Student: The target is a GIY-YIG domain-containing protein from Paenibacillus, and the binder is an antibody Fv.

Target: MEKSKRKELAYNYAHSHRPMGVYRIVNTRNDKAFVGSSLNLDGVWNKHKFMLDIGNHDNKALQADWKEYGEKAFVFEILEQIKPEEDFVAEVSELAKYRKLLPDMENKWLEQLSPYGDRGYLKKK

Starting design: VH: EVTLKESGPALVKPTQTLTLTCTFSGFSLGTGIMDAGWIRQPPGKALEWLANIKHLDQKYYNPSLKNRLTISKDTSKNQVVLTMTNMDPVDTATYYCARVHVGKFAVWGQGTMVTVSS VL: DIQMTQSPSSLSASVGDRVTITCLASEDIDYGLAWYQQKPGKAPKLLIYAADNLASGVPSRFSGSGSGTDYTLTISSLQPEDFATYYCQQYDSSPTTFGGGTKVEIK

The two are predicted to dock like this:
């Protein structure tokens, strides 16, 4: 690969970006919610589904309901997205500033939604 | 406690555009999650869904009315707004706004009667 | 669109009767069904969601059942305040659609 072509490919990759933010997974059969955050909202739902399908999800209450009601009962919804600056790129060094924002955003939604006990799959800390 | 109230004209003429406003109380559209929808009911007839707007501004319309409907929200006024173009006497109905929770209408406004006549 | 056929369109019953209202969907709606009560001159009120879950504050004499295309609302012991029109709603597929309603009159 010529040097100029390799630089062009690196530039195009560095100027790509991924949606980030806070999401919920809702069991439509009982309205229980799971709330989380991710630097990659496009992939986080598929990651949850994969772990739930193989029976290896860290959240045991969600795993149990996945087994009982099946995938069709669950919906994934984005609660809030971080809109990156115009020149944002998805590199590790640029992600660090957004990684610091996500816990505070997630805590805001945890307070509003209270996805604990009968309302959801999380445990209050 | 969240409540909703519809407002708008009681009478419109055929071909005019109807604008209805749903005002939320006990909740801020700018800081919390609230999906909203509009449903109408002609006198003595069944409910008909019109449109939903989700928290992140995704919009869904009844396809039989799609070209006539626009739904939006104004977070500064804590309002959801529906416009319906080219009104006709068959559009005479009570119009409701409602809070949507995972596809169902959990809390309803009192409704506003809109009559379309010359 | 999924058509919801509700039956009966009206009924009369006595206080204490068991009342059953049915809703048939034109396609499988996989428990994506709600029931609403509407009293004359009032807005609808959510009674049941996901076919069989009672909404908050709804009396236990109301229950829902069914699966697939066939769903049922039951009032186990009809009370005078249950005079109303009842609607089903499918919310499994867009557009969300309502049944034609069942008017319940108390003798």
């Amino acid at each position: 690969m010529e040097k100029s072509k390799r630089k062009e490919l690196a530039y195009n990759y560095a100027h790509s970006h991924r949606p980030m933010g806070v999401y919920r997974i809702v069991n439509t059969r009982n309205d229980k919610a799971f709330v989380g955050s991710s630097l990659n909202l496009d992939g986080v739902w598929n990651k949850h589904k994969f772990m739930l399908d193989i029976g290896n999800h860290d959240n045991k209450a969600l795993q149990a309901d996945w087994k009982e009601y099946g995938e069709k009962a669950f919906v994934f919804e984005i609660l809030e997205q971080i809109k990156p600056e115009e020149d944002f790129v998805a590199e590790v060094s640029e992600l660090a500033k957004y990684r610091k924002l996500l816990p505070d955003m997630e805590n805001k939604w945890l307070e509003q939604l209270s996805p604990y006990g009968d309302r959801g799959y999380l445990k209050k800390k | 406690e969240v409540t909703l109230k519809e407002s708008g004209p009681a009478l419109v003429k055929p071909t005019q555009t109807l604008t209805l406003t749903c005002t939320f109380s006990g909740f801020s559209l700018g800081t919390g999650i609230m999906d909203a929808g509009w449903i109408r009911q002609p006198p003595g007839k069944a409910l008909e869904w019109l449109a939903n707007i989700k928290h992140l501004d995704q919009k869904y319309y009844n396809p039989s009315l799609k070209n006539r409907l626009t739904i939006s929200k104004d977070t500064s006024k804590n309002q959801v707004v529906l416009t319906m173009t080219n009104m006709d006497p068959v559009d005479t109905a009570t119009y409701y706004c409602a809070r949507v929770h995972v596809g169902k209408f959990a809390v309803w406004g009192q409704g506003t009667m809109v009559t379309v006549s010359s | 669109d999924i058509q919801m056929t509700q039956s009966p369109s009206s009924l009369s019953a006595s206080v204490g009767d068991r009342v059953t209202i049915t809703c048939l969907a034109s396609e499988d709606i996989d428990y994506g069904l709600a029931w609403y009560q509407q009293k004359p001159g009032k807005a609808p009120k959510l009674l049941i969601y996901a076919a069989d879950n009672l909404a908050s504050g709804v009396p236990s004499r109301f229950s829902g059942s069914g699966s697939g295309t066939d769903y049922t609302l039951t009032i186990s012991s009809l009370q005078p305040e249950d005079f109303a029109t009842y609607y089903c709603q499918q919310y499994d597929s867009s557009p969300t659609t309502f049944g034609g309603g069942t008017k319940v009159e108390i003798k």

Where is the site?

Tutor: It spans several strands and the neighbouring helices and loops, including the hydrophobic I78, L79 and W109 and the charged R29, D31 and E77. All structures and binding changes here are computed predictions, not observations. Target residues have no prefix, while H: and L: mark the binder's heavy and light chains, each numbered sequentially. Each step is compared with the reference, the best design so far.

Student: Step 1 is L:Y31L + L:Y49D. These tyrosines rest against R29 and D31, respectively. Is the effect on affinity positive, negative, or null?

Tutor: Strongly negative, by prediction. No reliable bound arrangement emerges, so the new contacts are unknown. Two aromatic surfaces are gone, and L:D49 may repel D31.

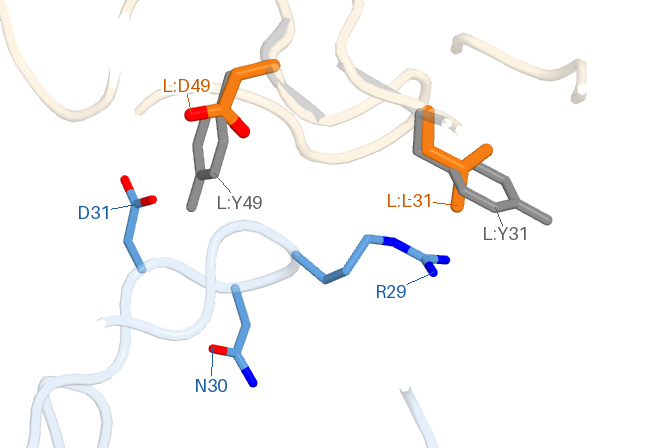
L:Y31L + L:Y49D laid onto the reference pose near R29, N30 and D31, with old side chains gray, new ones orange and target residues blue. Each close-up shows one of several predicted models, with close polar atoms joined by dashes; the text follows the consensus of the predictions, so the two can differ.

Student: Step 2 is H:I33T + H:L56I. H:I33 nestles among R24, L79, W109 and L113, and H:L56 touches I78 and L79. How does this alter recognition?

Tutor: Predicted recognition worsens greatly, and the binder cannot be placed with confidence. Threonine may be too polar for that patch, or isoleucine's earlier branching may fit poorly.

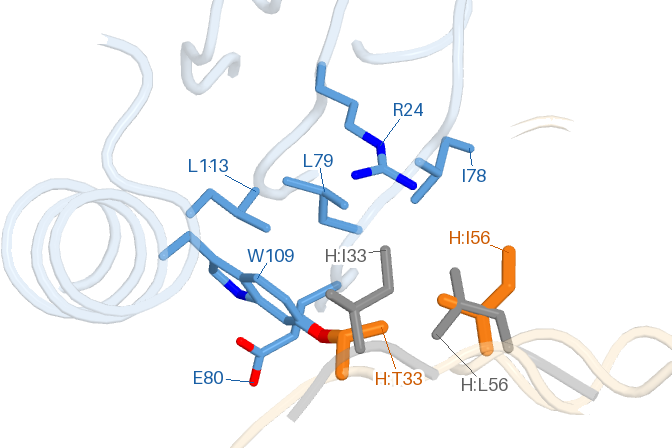
H:I33T + H:L56I beside R24, I78, L79, E80, W109 and L113.

Student: Assume H:G32N + H:H101Y for step 3. The glycine grazes W109 and Q112, and the histidine hydrogen-bonds to D31. Is binding predicted to drop?

Tutor: No, it's predicted to stay about level, so the reference stands. H:N32 lies against Q112 and hydrogen-bonds to it, while H:Y101 touches D31 without the old bond. Gain and loss may cancel.

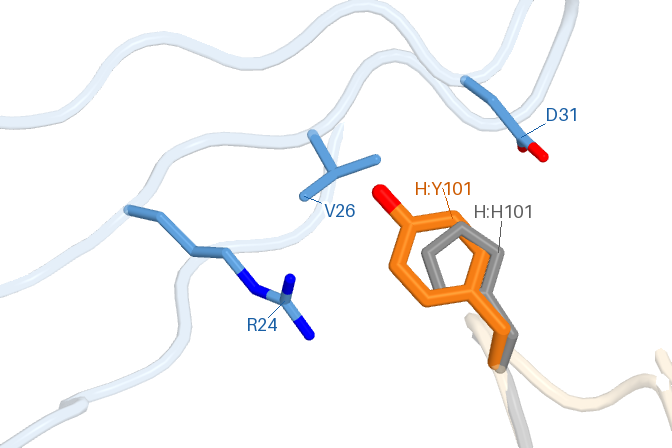
H:H101Y beside R24, V26 and D31.

Student: Step 4 is H:L56G + L:D30Y. The leucine covers I78 and L79, and the aspartate just brushes K72. Is the binder likely to get stickier?

Tutor: No, it's predicted to be far less sticky, with no dependable pose. Glycine leaves no side chain to cover those hydrophobic residues, a plausible cost, though this step doesn't separate the swaps.

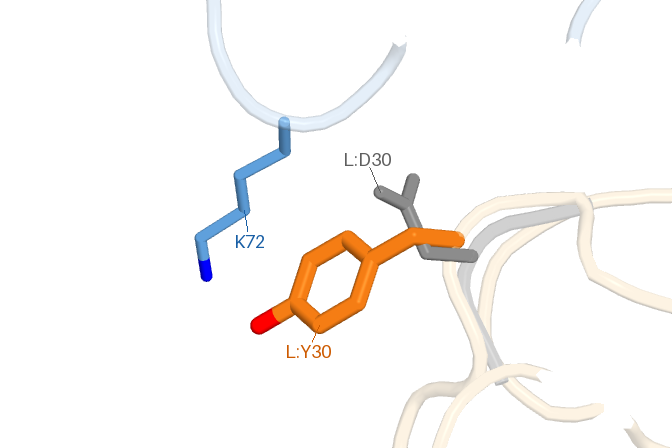
L:D30Y beside K72.

Student: Step 5 is H:G30A + L:N53T. The glycine has no lasting contact, while the asparagine hydrogen-bonds to the R29 backbone. What is the effect on affinity?

Tutor: The computed effect is strongly negative, and the binder's placement is uncertain. Threonine may not reach that backbone, or alanine may disturb the first heavy-chain loop.

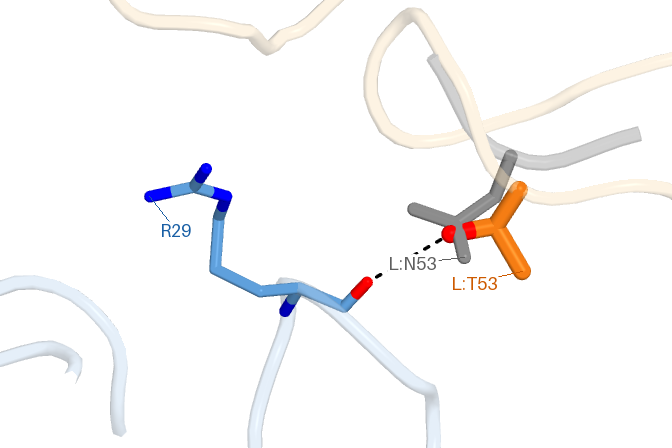
L:N53T beside R29.

Student: Step 6 is H:H55F + L:Y31E. The histidine leans on L79 and hydrogen-bonds to its backbone, and the tyrosine meets R29. How does recognition change?

Tutor: It worsens sharply in the prediction, leaving no trustworthy complex. Phenylalanine cannot make histidine's hydrogen bond. Glutamate could attract R29, but may be a poor substitute for a broad ring.

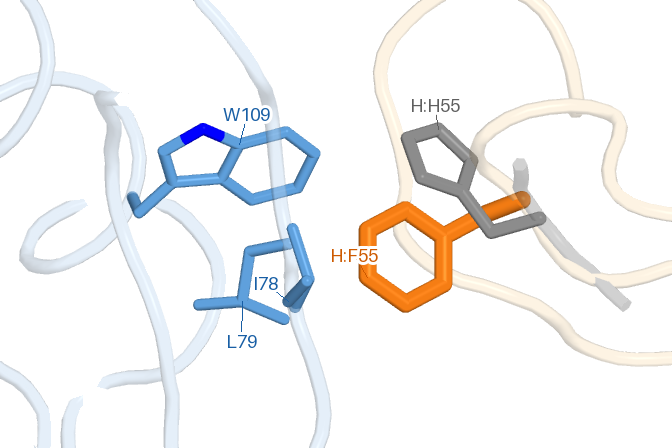
H:H55F beside I78, L79 and W109.

Student: Assume H:L56Y + L:Y49F for step 7, replacing the leucine on I78 and L79 and the framework tyrosine on D31. Is binding predicted to drop?

Tutor: Yes, it's predicted to drop steeply, with no convincing pose to inspect. Tyrosine may be too bulky at H:56, or the hydroxyl at L:49 may matter beside the acidic D31.

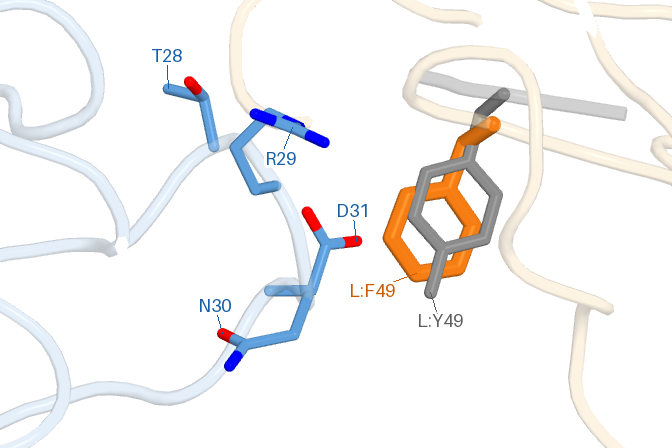
L:Y49F beside T28, R29, N30 and D31.

Student: Step 8 is H:I33D + H:H101Q. The isoleucine contacts R24, L79, W109 and L113, and the histidine bonds to D31. Is this likely to be stickier?

Tutor: No, it's expected to be less sticky, so the starting design remains the reference. H:D33 gains a salt bridge to R24 but loses L79, and H:Q101 finds no steady partner. The bridge probably cannot repay those losses and the cost of putting a charge against W109 and L113.

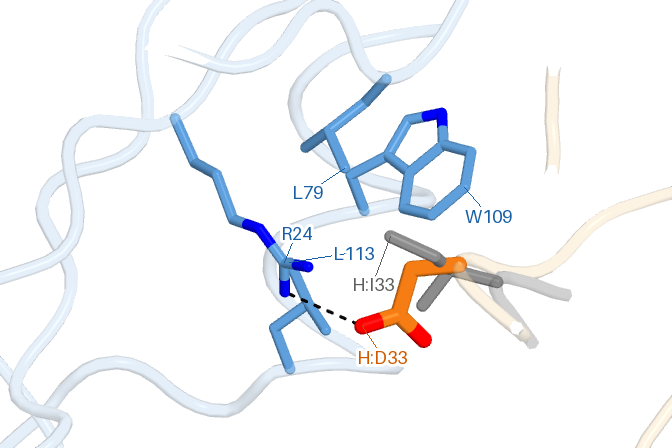
H:I33D beside R24, L79, W109 and L113.

Student: Step 9 is H:G30Y + L:D30Y. The glycine has no stable contact, and the aspartate only skims K72. Is the effect on affinity positive, negative, or null?

Tutor: Positive, as modelled, and both swaps enter the reference. L:Y30 settles against K72, plausibly along the lysine's hydrocarbon stem, while H:Y30 has no consistent contact here. Either swap could contribute. Since L:D30Y also appears in step 4, H:L56G looks the likelier cause of that loss.

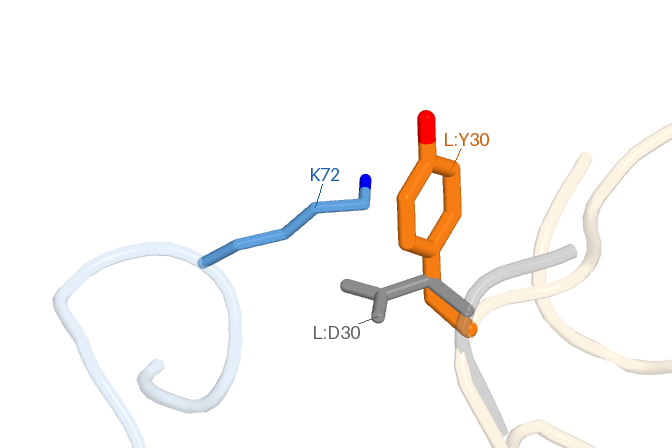
L:D30Y beside K72.

Student: Step 10 is H:I33P + H:V102I. In this reference, the isoleucine touches W109 and L113, and the valine touches T28. How is recognition altered?

Tutor: Predicted recognition improves, and both swaps carry forward. H:P33 sits against R24, L79 and W109, while H:I102 reaches V26 and V75. Proline may stiffen its loop while staying nonpolar, and isoleucine's extra carbon may suit the two valines. Their shares can't be separated.

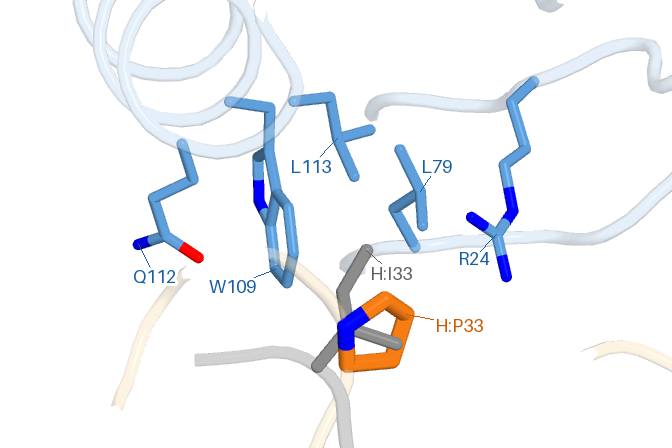
H:I33P beside R24, L79, W109, Q112 and L113.

Student: Assume H:A36V + H:K104R for step 11. The alanine has no regular target contact, and the lysine forms a salt bridge with D31. Is binding predicted to drop?

Tutor: No, it's predicted to rise, making this the reference. H:R104 keeps the bridge, and H:V36 still lacks a target partner. Hydrogen bonds appear from L:Y49 to D31 and from the H:Y30 and H:T31 backbones to Q112, while H:H101 loses its D31 bond and H:P33 leaves R24. Arginine's broader charged group may engage D31 better, or valine may adjust the loop from within.

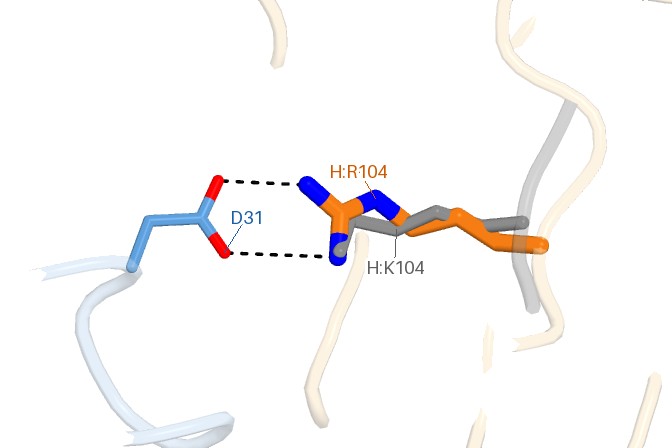
H:K104R beside D31.

Student: Step 12 is H:P33I + L:Y49N. The proline rests on L79 and W109, and the tyrosine both touches and hydrogen-bonds to D31. Is the binder likely to be stickier?

Tutor: No, it's predicted to be less sticky. H:I33 keeps the same partners, but L:N49 scarcely reaches T28 and D31. H:Y30 loses its Q112 bond and the contacts it now makes in the reference with S114 and R119. Both a shifted loop and a looser hold on D31 could contribute.

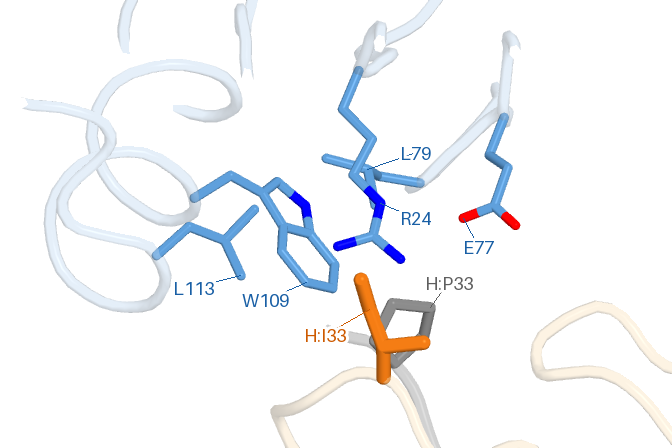
H:P33I beside R24, E77, L79, W109 and L113.

Student: Step 13 is H:P33F + H:R104K, changing the proline on L79 and W109 and the arginine paired with D31. Which way does affinity move?

Tutor: The predicted effect is negative. H:F33 adds R24 to the proline's partners, H:K104 keeps the bridge, and H:H101 regains its D31 bond. Yet H:Y30 again loses its contacts with Q112, S114 and R119, suggesting that proline helps position that part of the loop.

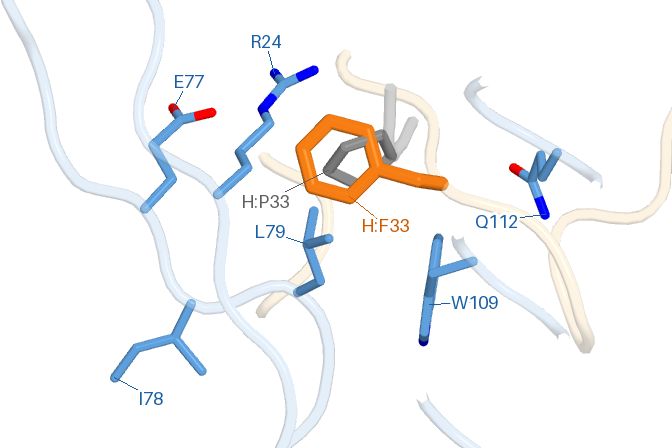
H:P33F beside R24, E77, I78, L79, W109 and Q112.

Student: Step 14 is H:Y30R + H:H101R. The tyrosine lies against S114 and R119 and bonds backbone to backbone with Q112. The histidine only grazes R24 and D31. How does recognition respond?

Tutor: Modelled recognition worsens. H:R101 gains a salt bridge to D31, and H:R30 keeps the backbone bond but brings positive charge close to R119. That repulsion, with lost hydrogen bonds from H:T31 to Q112 and H:H55 to L79, may outweigh the bridge.

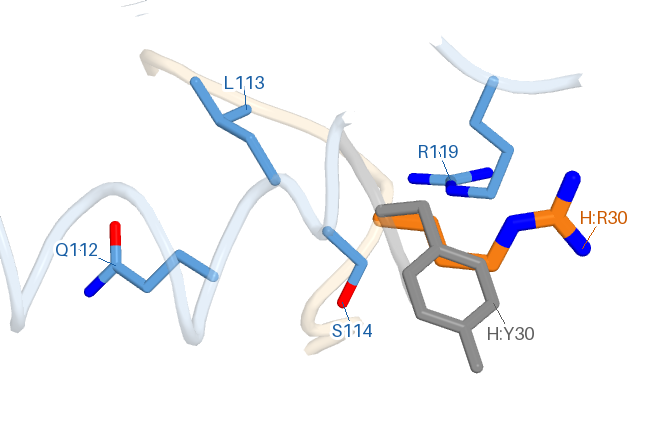
H:Y30R beside Q112, L113, S114 and R119.

Student: Assume H:H101Y + H:R104Q for step 15. The histidine lightly touches R24 and D31, and the arginine bridges to D31. Is binding predicted to drop?

Tutor: Yes, it's predicted to drop. H:Y101 contacts D31 and hydrogen-bonds to it, but H:Q104 has no lasting partner and L:Y49 loses its hold on D31. Since H:H101Y appears tolerated in step 3, the missing salt bridge is the likelier cause.

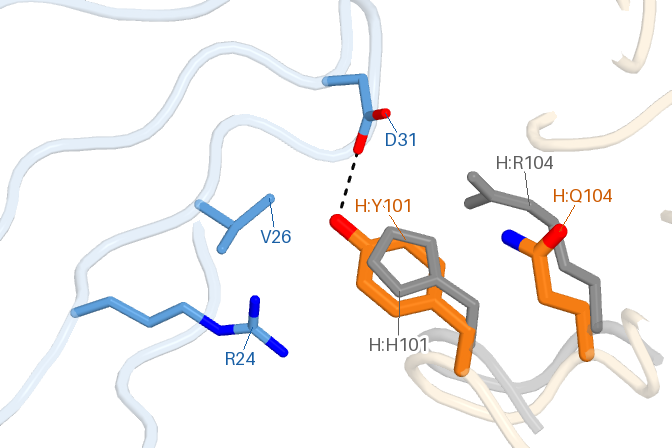
H:H101Y + H:R104Q beside R24, V26 and D31.

Student: Step 16 is H:P33Y + H:K54R. The proline meets L79 and W109, and the lysine forms a salt bridge with E77. Is this likely to make the binder stickier?

Tutor: No, it's computed to be far less sticky. H:Y33 touches R24, L79 and W109, and H:R54 keeps the bridge. H:Y30 once more loses its contacts when proline goes, but the contacts don't explain why this fall is so large.

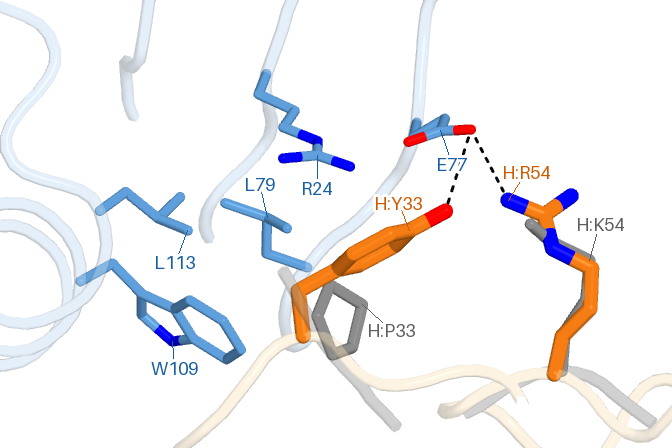
H:P33Y + H:K54R beside R24, E77, L79, W109 and L113.

Student: Which design comes out best overall?

Tutor: The reference from step 11, predicted to bind far better than the start. It carries H:G30Y + H:I33P + H:A36V + H:V102I + H:K104R + L:D30Y.

Final design: VH: EVTLKESGPALVKPTQTLTLTCTFSGFSLYTGPMDVGWIRQPPGKALEWLANIKHLDQKYYNPSLKNRLTISKDTSKNQVVLTMTNMDPVDTATYYCARVHIGRFAVWGQGTMVTVSS VL: DIQMTQSPSSLSASVGDRVTITCLASEDIYYGLAWYQQKPGKAPKLLIYAADNLASGVPSRFSGSGSGTDYTLTISSLQPEDFATYYCQQYDSSPTTFGGGTKVEIK

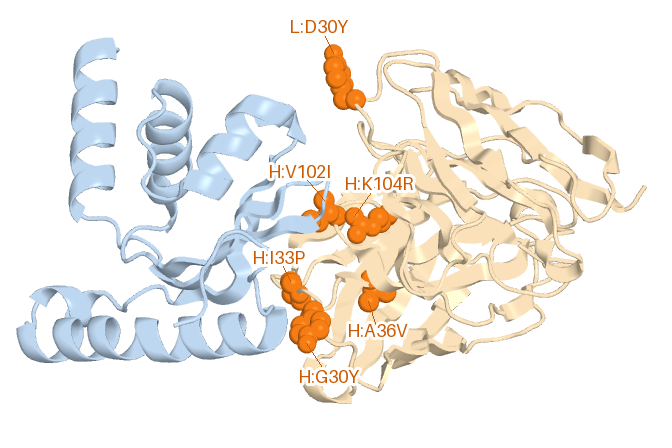
The whole final complex, with the target pale blue, the binder pale orange and side chains that differ from the start as orange spheres.

Student: So what does this target want from a binder?

Tutor: The predictions favor nonpolar cover for its hydrophobic residues: proline at H:33 on L79 and W109, leucine at H:56 on I78, and isoleucine at H:102 on V26 and V75. They favor positive partners for its acids, with lysine at H:54 for E77 and arginine at H:104 for D31, supported by L:Y49. Its basic residues suit tyrosines, with H:Y30 on R119, L:Y30 on K72 and L:Y31 on R29. Hydrogen bonds from H:H55 and L:N53 to the target's backbone, and from the first heavy-chain loop to Q112, complete the interface.

Because the swaps come in pairs, each preference is an inference. Still, the predictions argue against polar or aromatic residues at H:33, replacing H:L56, L:Y31 or L:Y49, putting positive charge beside R119, and removing the charge at H:104. They also give little reason to add a salt bridge at the expense of existing packing and hydrogen bonds.